Side-chain substitutions in a minibinder against a tRNA methyltransferase

The binder covers a stretch of beta strand, a neighbouring helix and a loop near the N-terminus of tRNA (guanine(10)-N(2))-dimethyltransferase from Thermoplasmata. This surface mixes nonpolar and charged side chains. All structures and binding changes described here are computed, and none has been confirmed by measurement.

Target sequence: MQILFELSKEHPTLPIAEIRACLKLYGNFEEIYHNGVFIAKGSVNLNKIAERLAMSFSINEVIGRDEEEFLKNLKLEGTFKIEDGNMEFRRKLGKKIIKKTNAKVDLKNPDVVIRVIENFFCKEIKKINRKQYEERRPSKRPFSMPTTMHPRLARVLVNLSQIKEKQVLLDPFCGTGGILIEAGLIKAKIIGIEIKEELVKACKKNLKFYGIEEYKIYNADMRKMDLEADAIVTDFPYGRASHLSDKMEKLYREAFEKIASWLKRGKKAVIGLPSLKFIDTLEEHFIIEQIHPVRVHKSLTRFFYVCSKP

Starting 72-residue minibinder: MTKEEEKAKAIRVFLREFEEQLDELAKKYPPDSPKFQLIARAYKFEFLYDVLAVLPDDFSDDIKFILKSLFF

Structure prediction before any mutation:
Amino acid sequence: MQILFELSKEHPTLPIAEIRACLKLYGNFEEIYHNGVFIAKGSVNLNKIAERLAMSFSINEVIGRDEEEFLKNLKLEGTFKIEDGNMEFRRKLGKKIIKKTNAKVDLKNPDVVIRVIENFFCKEIKKINRKQYEERRPSKRPFSMPTTMHPRLARVLVNLSQIKEKQVLLDPFCGTGGILIEAGLIKAKIIGIEIKEELVKACKKNLKFYGIEEYKIYNADMRKMDLEADAIVTDFPYGRASHLSDKMEKLYREAFEKIASWLKRGKKAVIGLPSLKFIDTLEEHFIIEQIHPVRVHKSLTRFFYVCSKP
Amino acid sequence: MTKEEEKAKAIRVFLREFEEQLDELAKKYPPDSPKFQLIARAYKFEFLYDVLAVLPDDFSDDIKFILKSLFF
């Protein structure tokens, strides 16, 4: 069975990176195709993957790469609905499906939803519940800041870290807890560090608001902590100026060393930074596997590095 | 100087900076190497975002998406 992931177009590289990360977490797979859609073949837990994904719309079974192959291969009983295309396309394709099969149309409660995605004719397996991320946006929380990242981005970063249930995810600059919320909701154990007491209090209230009751949030300078984690996911603090102060650059260098000390070999750190000038410094401690630039504000681009501990 | 002339000057500066970044990167990694491609792609994003930040606000979201797609 070939499995097709319907990509959101909200970022050029993050949707595919997230799918790869989730497939690696929950099975074995071979990549078949990735241009406009992502297609894989393998033995994977699609229910778990669907619960983790943020930048995909749906998971589908490929039946044909054109209409002729689709109709030749299609096996369908009961009822169906065609969800894509204009009305004339759906009507014409629906008549061909009825003629080829014993199936009937049911627009309200179909047994099978037919999808046509980037010319691939598919049966829908799962819709991704993307609305949950909008329901958790910062403005809906007890406490938020204007610069807090969107839950979809936070979830993608958590997925890129390869964190599993009951493993420990650490955010050493956790702020009001946006990354920790998404990690807690996928049942990771979470540790946060934040130097400002008011943000620690806000983080704890936000975590409780989403029903996350098992956490450790330290009011501390992360450089003074000795901890162990299965993954690091964090977005480093930044200044308003176009360049970093010497004090901030020293913090970054010390933080990279400390983060590396918390990870065992092969574990991942997903790190948001304000520029690309830290590549050499990061490589003193990590192997850089991916870089994802994200425009998080009209005047602000963050660079998310997916790193592994050598 | 007019606003349009200031924007064009800014874009030329961004292009020059991008070209310099690629030239320096090529001294460190072969241009067809996976490491060069990884970092060069990130430089392309940075350049694109800088250009989009100085484009008029009345550019449609469709035009902005097309411009982003030309680099990926």

Each design is made from, and compared with, the best design so far. Substituted residues always belong to the binder, and the residues they touch belong to the target.

Problem. K35Y+A42H alters binder helix 2, where Lys35 forms a salt bridge with target Glu283 and Ala42 rests against Leu276 and Ile291. Does predicted binding go down?

Solution. Yes, it goes down sharply, and the starting design is retained. The variant cannot be placed reliably on the target. A lost charge pair or crowding by histidine could be responsible.

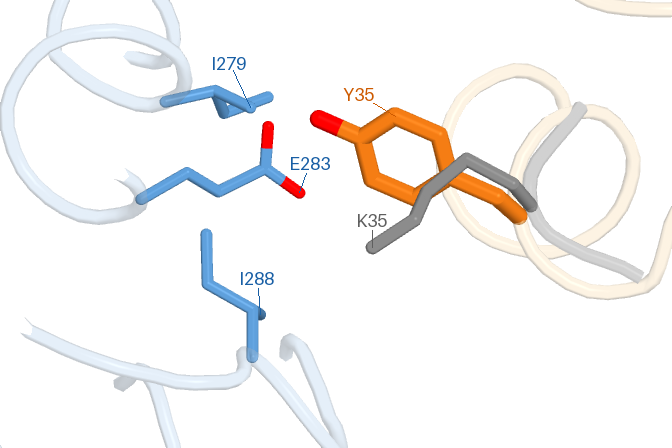
K35Y overlaid on the earlier pose, with the old side chain gray, the new one orange, and target Ile279, Glu283 and Ile288 blue. The close-ups each come from a single predicted structure, whose polar contacts are dashed; a bond that most other predictions lack is treated as absent in the text.

Problem. Phe72, in the binder's terminal loop, lies against target Pro12. How does F72Y change predicted binding?

Solution. It leaves binding about as it is in the prediction and is not adopted. Tyrosine keeps the Pro12 contact, and its hydroxyl appears to add little.

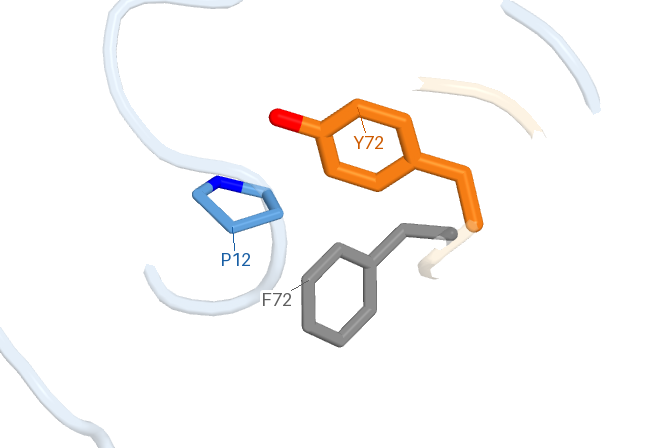
F72Y beside target Pro12.

Problem. In helix 2, Phe45 contacts target Pro12 and Pro293, while Asp50 only grazes Arg295. Might F45I+D50N be expected to bind more poorly?

Solution. No, it is expected to bind far better and becomes the best design so far. Ile45 retains both prolines, and Asn50 hydrogen-bonds to Arg295. Binder Arg41 and Ala42 now reach target Thr13 and Pro293, respectively, and binder Tyr49 gains a hydrogen bond to target His11. The substitutions may together let the helix settle more closely.

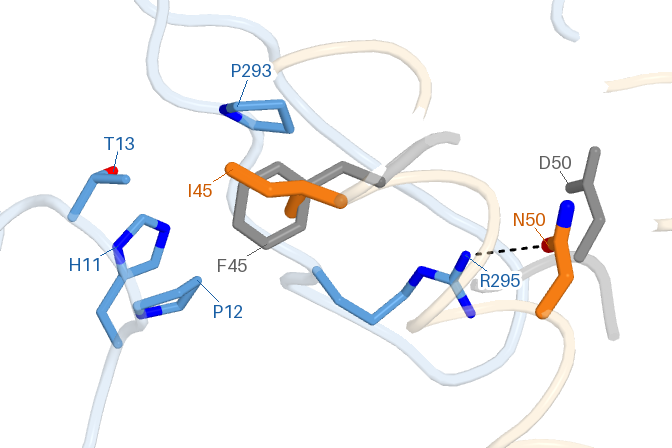
F45I+D50N with target His11, Pro12, Thr13, Pro293 and Arg295.

Problem. In the same helix, Leu38 lies along the target strand from Ile288 to Ile291, and Tyr43 touches Leu276. Can L38M+Y43H be regarded as beneficial?

Solution. Yes, it is predicted to be beneficial, and both substitutions are carried forward. Met38 and His43 keep the same partners, so the contacts do not explain the gain. Flexible methionine or the smaller histidine ring might fit more comfortably.

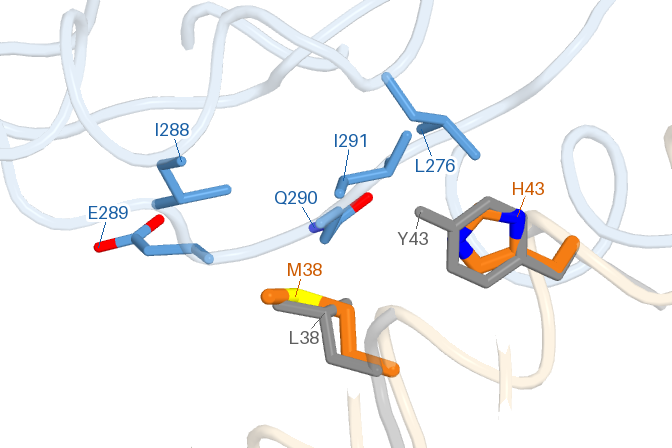
L38M+Y43H with target Leu276 and Ile288 through Ile291.

Problem. K35Y+E46I replaces Lys35, paired with target Glu283, and Glu46, which meets Phe303 from helix 2. Does predicted binding fall?

Solution. Yes, it falls steeply, and the pair is dropped. No dependable bound arrangement emerges. Both designs containing Tyr35 fare badly, suggesting that the salt bridge matters, but neither isolates that substitution.

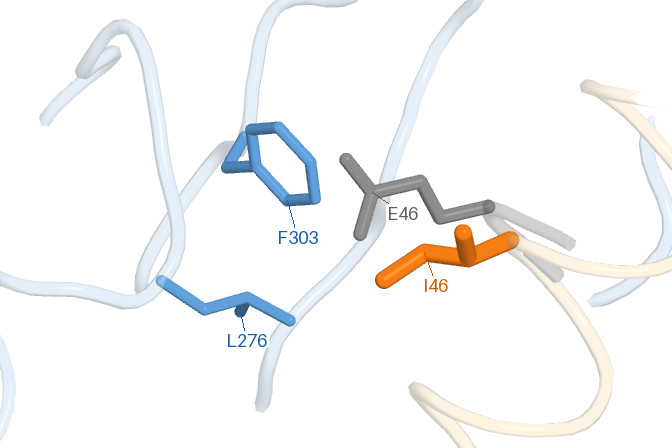
E46I overlaid on the earlier pose, near target Leu276 and Phe303.

Problem. Ile39 in helix 2 touches target Ile279. What does I39W do to predicted binding?

Solution. It erodes predicted binding, so Ile39 stays. Tryptophan reaches target Leu276, Ile279, Ile288, Ile291 and Tyr305. Binder Lys28 also meets target Ile279, and binder Tyr29 hydrogen-bonds to target Glu283. These added contacts do not account for the loss, though the bulky ring may strain the fit.

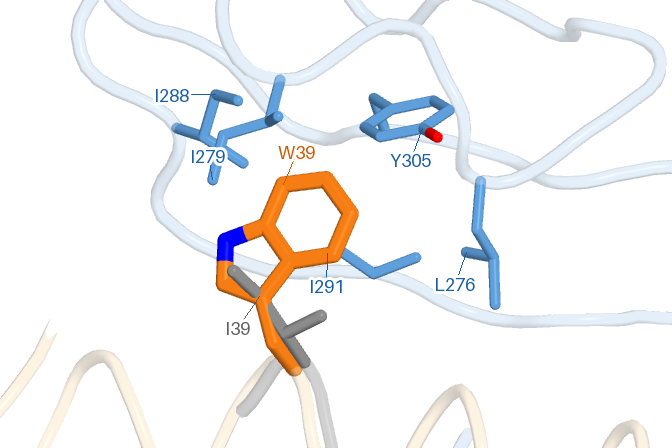
I39W among target Leu276, Ile279, Ile288, Ile291 and Tyr305.

Problem. I39S+E46Y changes the residues touching target Ile279 and Phe303, respectively. Might this design bind more poorly?

Solution. Yes, much poorer binding is expected, and it is set aside. Ser39 only skims Ile279 and Ile291, Tyr46 contacts Thr301 and Phe303, and binder Tyr29 hydrogen-bonds to target Glu283. Small, polar serine probably covers the nonpolar patch poorly, although Tyr46 may share the blame.

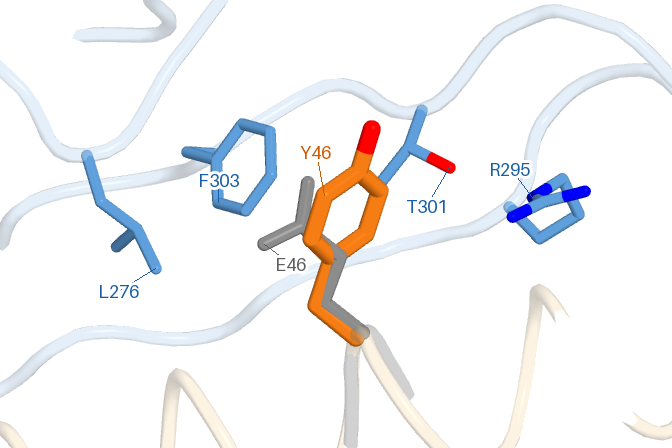
E46Y with target Leu276, Arg295, Thr301 and Phe303.

Problem. Phe71 in helix 3 makes no lasting contact with the target. Can F71M be considered helpful?

Solution. Yes, it improves predicted binding and joins the best design so far. Met71 reaches target Pro12, and binder Phe72 gains contact with target Lys9. A flexible side chain may reach this loop more easily than a rigid ring.

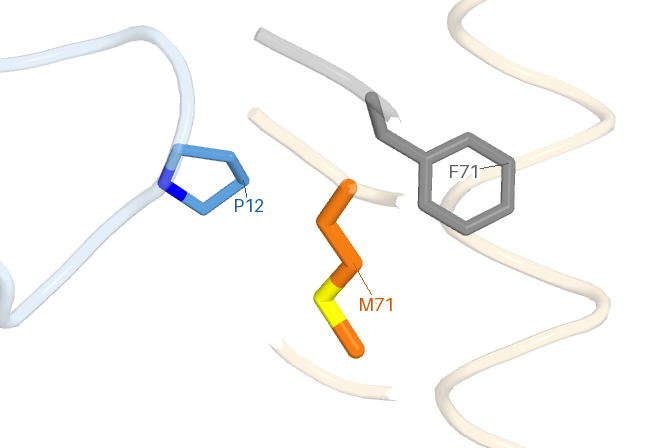
F71M beside target Pro12.

Problem. Asn50 hydrogen-bonds to target Arg295. After N50D restores the starting residue, does predicted binding go down?

Solution. Yes, it goes down, and Asn50 is kept. Asp50 forms a salt bridge with Arg295, but that may not repay the cost of stripping water from a charged group. This reversal supports a role for Asn50 in the earlier gain.

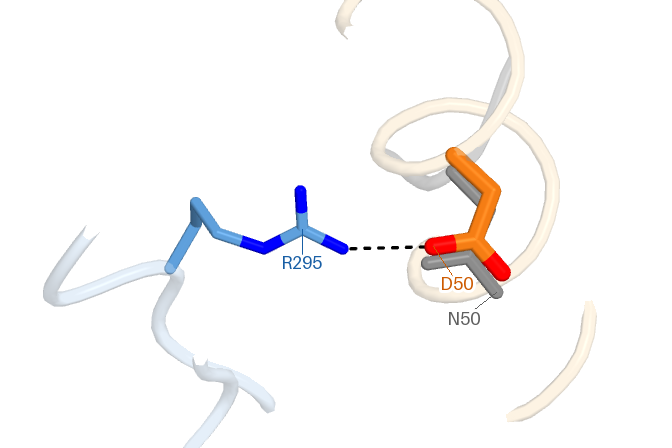
N50D beside target Arg295.

Problem. Ala53 in helix 2 brushes target Arg295 and Lys298, while Phe72 contacts Lys9, His11 and Pro12. How does A53E+F72Y change predicted binding?

Solution. Predicted binding stays about level, and neither substitution is kept. Glu53 forms a salt bridge with Arg295, touches Lys298 and Ser299, and hydrogen-bonds to the latter's side chain and backbone. Tyr72 keeps His11 and Pro12 and hydrogen-bonds to the Lys9 backbone. These polar bonds may merely replace bonds to water.

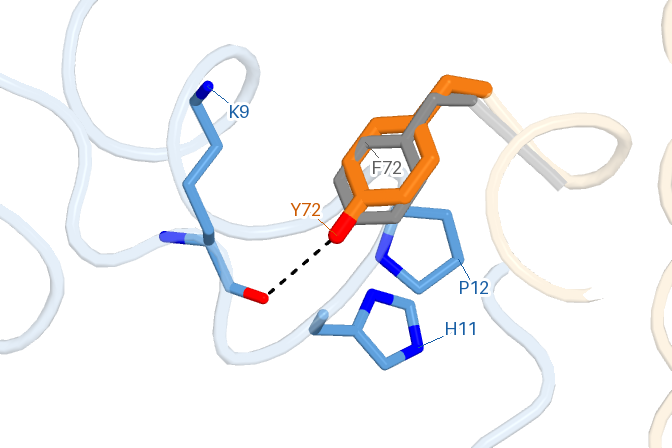
F72Y with target Lys9, His11 and Pro12.

Problem. Lys35 pairs with target Glu283, and Ala42 sits against Leu276, Ile291 and Pro293. Should K35L+A42L be expected to bind less well?

Solution. Yes, far weaker binding is expected, and the design is discarded. Its position on the target is uncertain. Leucine suits the nonpolar neighbours of position 42 but may be too large, and the charge at 35 is lost as well.

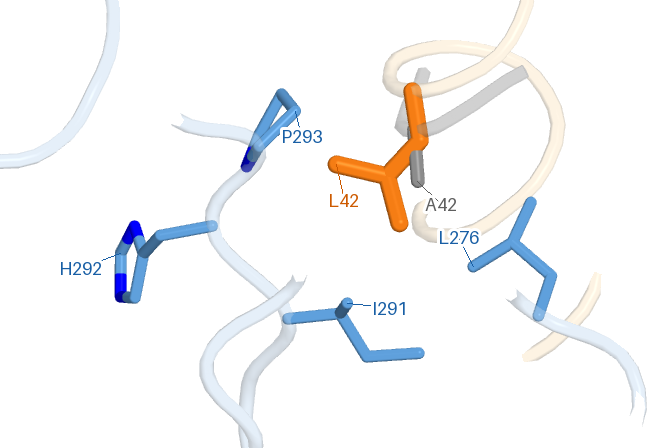
A42L with target Leu276, Ile291, His292 and Pro293.

Problem. A42K alone changes the alanine facing target Leu276, Ile291 and Pro293. Is it beneficial for engaging the target?

Solution. No, it is predicted to be highly detrimental, and Ala42 remains. No convincing complex is obtained. This isolates position 42 as sensitive, probably because a long, charged side chain cannot fit a tight nonpolar space.

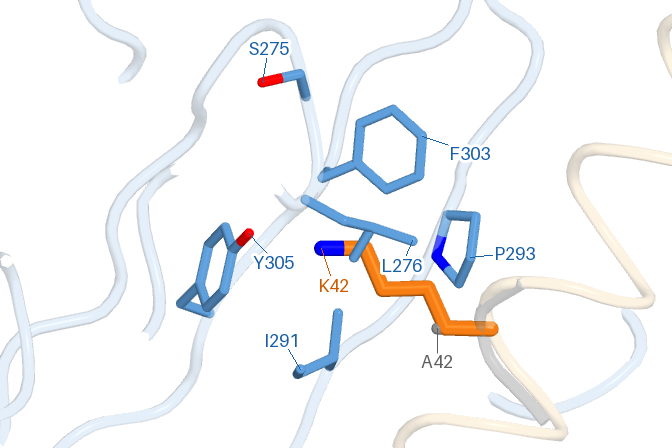
A42K overlaid on the earlier pose, among target Ser275, Leu276, Ile291, Pro293, Phe303 and Tyr305.

Problem. F72Q removes the ring lying against target Lys9, His11 and Pro12. Does predicted binding drop?

Solution. No, it stays roughly level, and Phe72 is retained. Gln72 makes only glancing contact with Pro12, so packing by this last residue seems to contribute little.

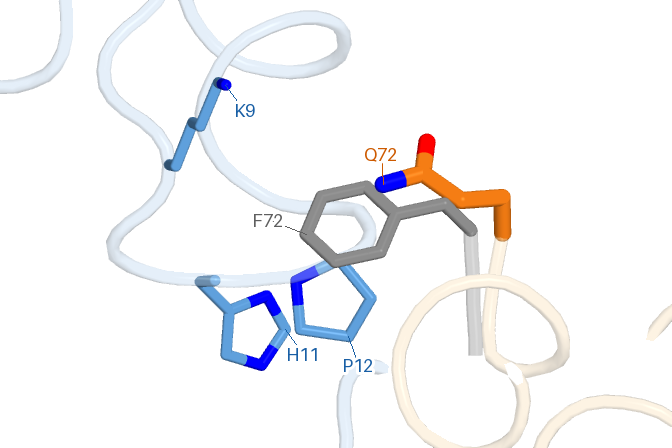
F72Q with target Lys9, His11 and Pro12.

Problem. Met38 covers target Ile288 through Ile291, and Ala42 meets Leu276, Ile291 and Pro293. How does M38N+A42S affect predicted binding?

Solution. It greatly erodes predicted binding and is rejected. Asn38 scarcely reaches Glu289, while Ser42 keeps Leu276 and Pro293 and hydrogen-bonds to the Ile291 backbone. Lost strand coverage is a plausible cause, though polarity at 42 may also be costly.

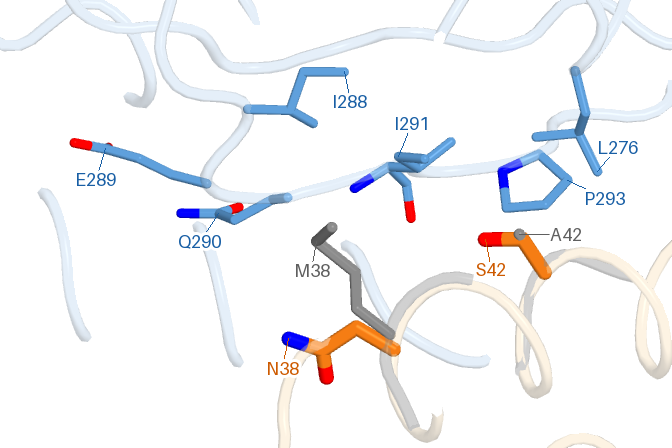
M38N+A42S with target Leu276, Ile288 through Ile291, and Pro293.

Problem. Tyr49 in helix 2 contacts target Pro293, Val294, Arg295 and Thr301. It hydrogen-bonds to His11 and the Pro293 backbone, and through its own backbone to Arg295. Ala53 grazes Arg295 and Lys298. Might Y49T+A53T bind more poorly?

Solution. Yes, poorer binding is expected, and neither substitution is adopted. Thr49 touches only Arg295, to which Thr53 forms a hydrogen bond. That bond probably cannot replace the tyrosine's network.

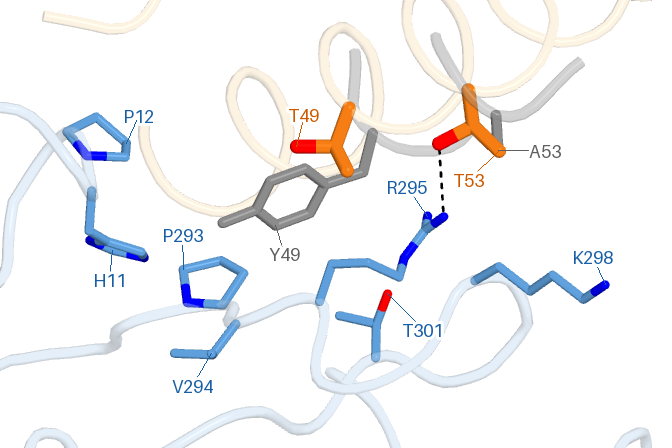
Y49T+A53T with target His11, Pro12, Pro293 through Arg295, Lys298 and Thr301.

Problem. Met38 lies along target Ile288 through Ile291, and Phe72 against Lys9, His11 and Pro12. Can M38K+F72Y be regarded as beneficial?

Solution. No, it is computed to be strongly detrimental and is dropped. Lys38 trades the strand packing for a hydrogen bond to the Ile288 backbone. Tyr72 again bonds to the Lys9 backbone and touches His11 and Pro12. Since F72Y alone makes little difference in an earlier design, Lys38 is the likelier cause.

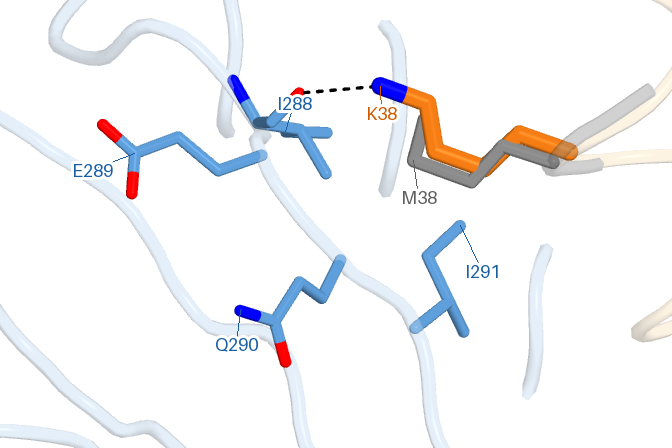
M38K alongside target Ile288 through Ile291.

Problem. A42E+Y49F replaces the alanine against target Leu276, Ile291 and Pro293, and the tyrosine linking His11 to the region around Pro293 and Arg295. Does predicted binding go down?

Solution. Yes, by a large margin, so the best design so far stands. The variant has no trustworthy placement. Glutamate probably brings unwelcome bulk and charge to position 42, and losing the hydrogen-bonding hydroxyl at 49 may add to the damage.

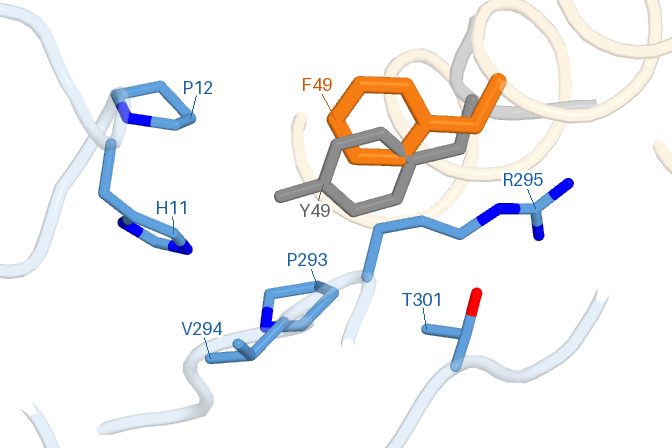
Y49F overlaid on the earlier pose, with target His11, Pro12, Pro293 through Arg295, and Thr301.

The best design overall carries L38M+Y43H+F45I+D50N+F71M. Its interface is modelled with confidence, and it is predicted to bind far better than the start.

Final sequence: MTKEEEKAKAIRVFLREFEEQLDELAKKYPPDSPKFQMIARAHKIEFLYNVLAVLPDDFSDDIKFILKSLMF

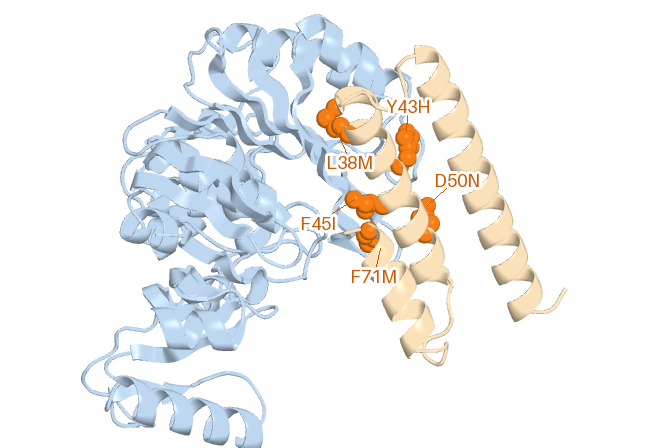
The final complex, with the target pale blue, the binder pale orange, and side chains that differ from the start as orange spheres.

The predictions favor an interface carried by binder helix 2, with nonpolar side chains sized to their sites. Met38 follows the target strand, medium-sized Ile39 meets target Ile279, small Ala42 fits against target Leu276, Ile291 and Pro293, and Ile45 spans target Pro12 and Pro293. Further along, they favor tyrosine at 49 for packing and hydrogen bonds, and neutral Asn50 facing target Arg295. From helix 3, flexible Met71 adds contact with target Pro12.

The favored design also pairs binder Lys28 and Lys35 with target Asp280 and Glu283, and sets binder His43 and Glu46 against target Leu276 and Phe303, though their separate contributions are untested. Binder position 72 tolerates both aromatic and polar residues. The predictions argue against bulk or charge at 42, polar residues at 38, much larger or smaller residues at 39, and assuming that extra contacts or salt bridges must strengthen binding.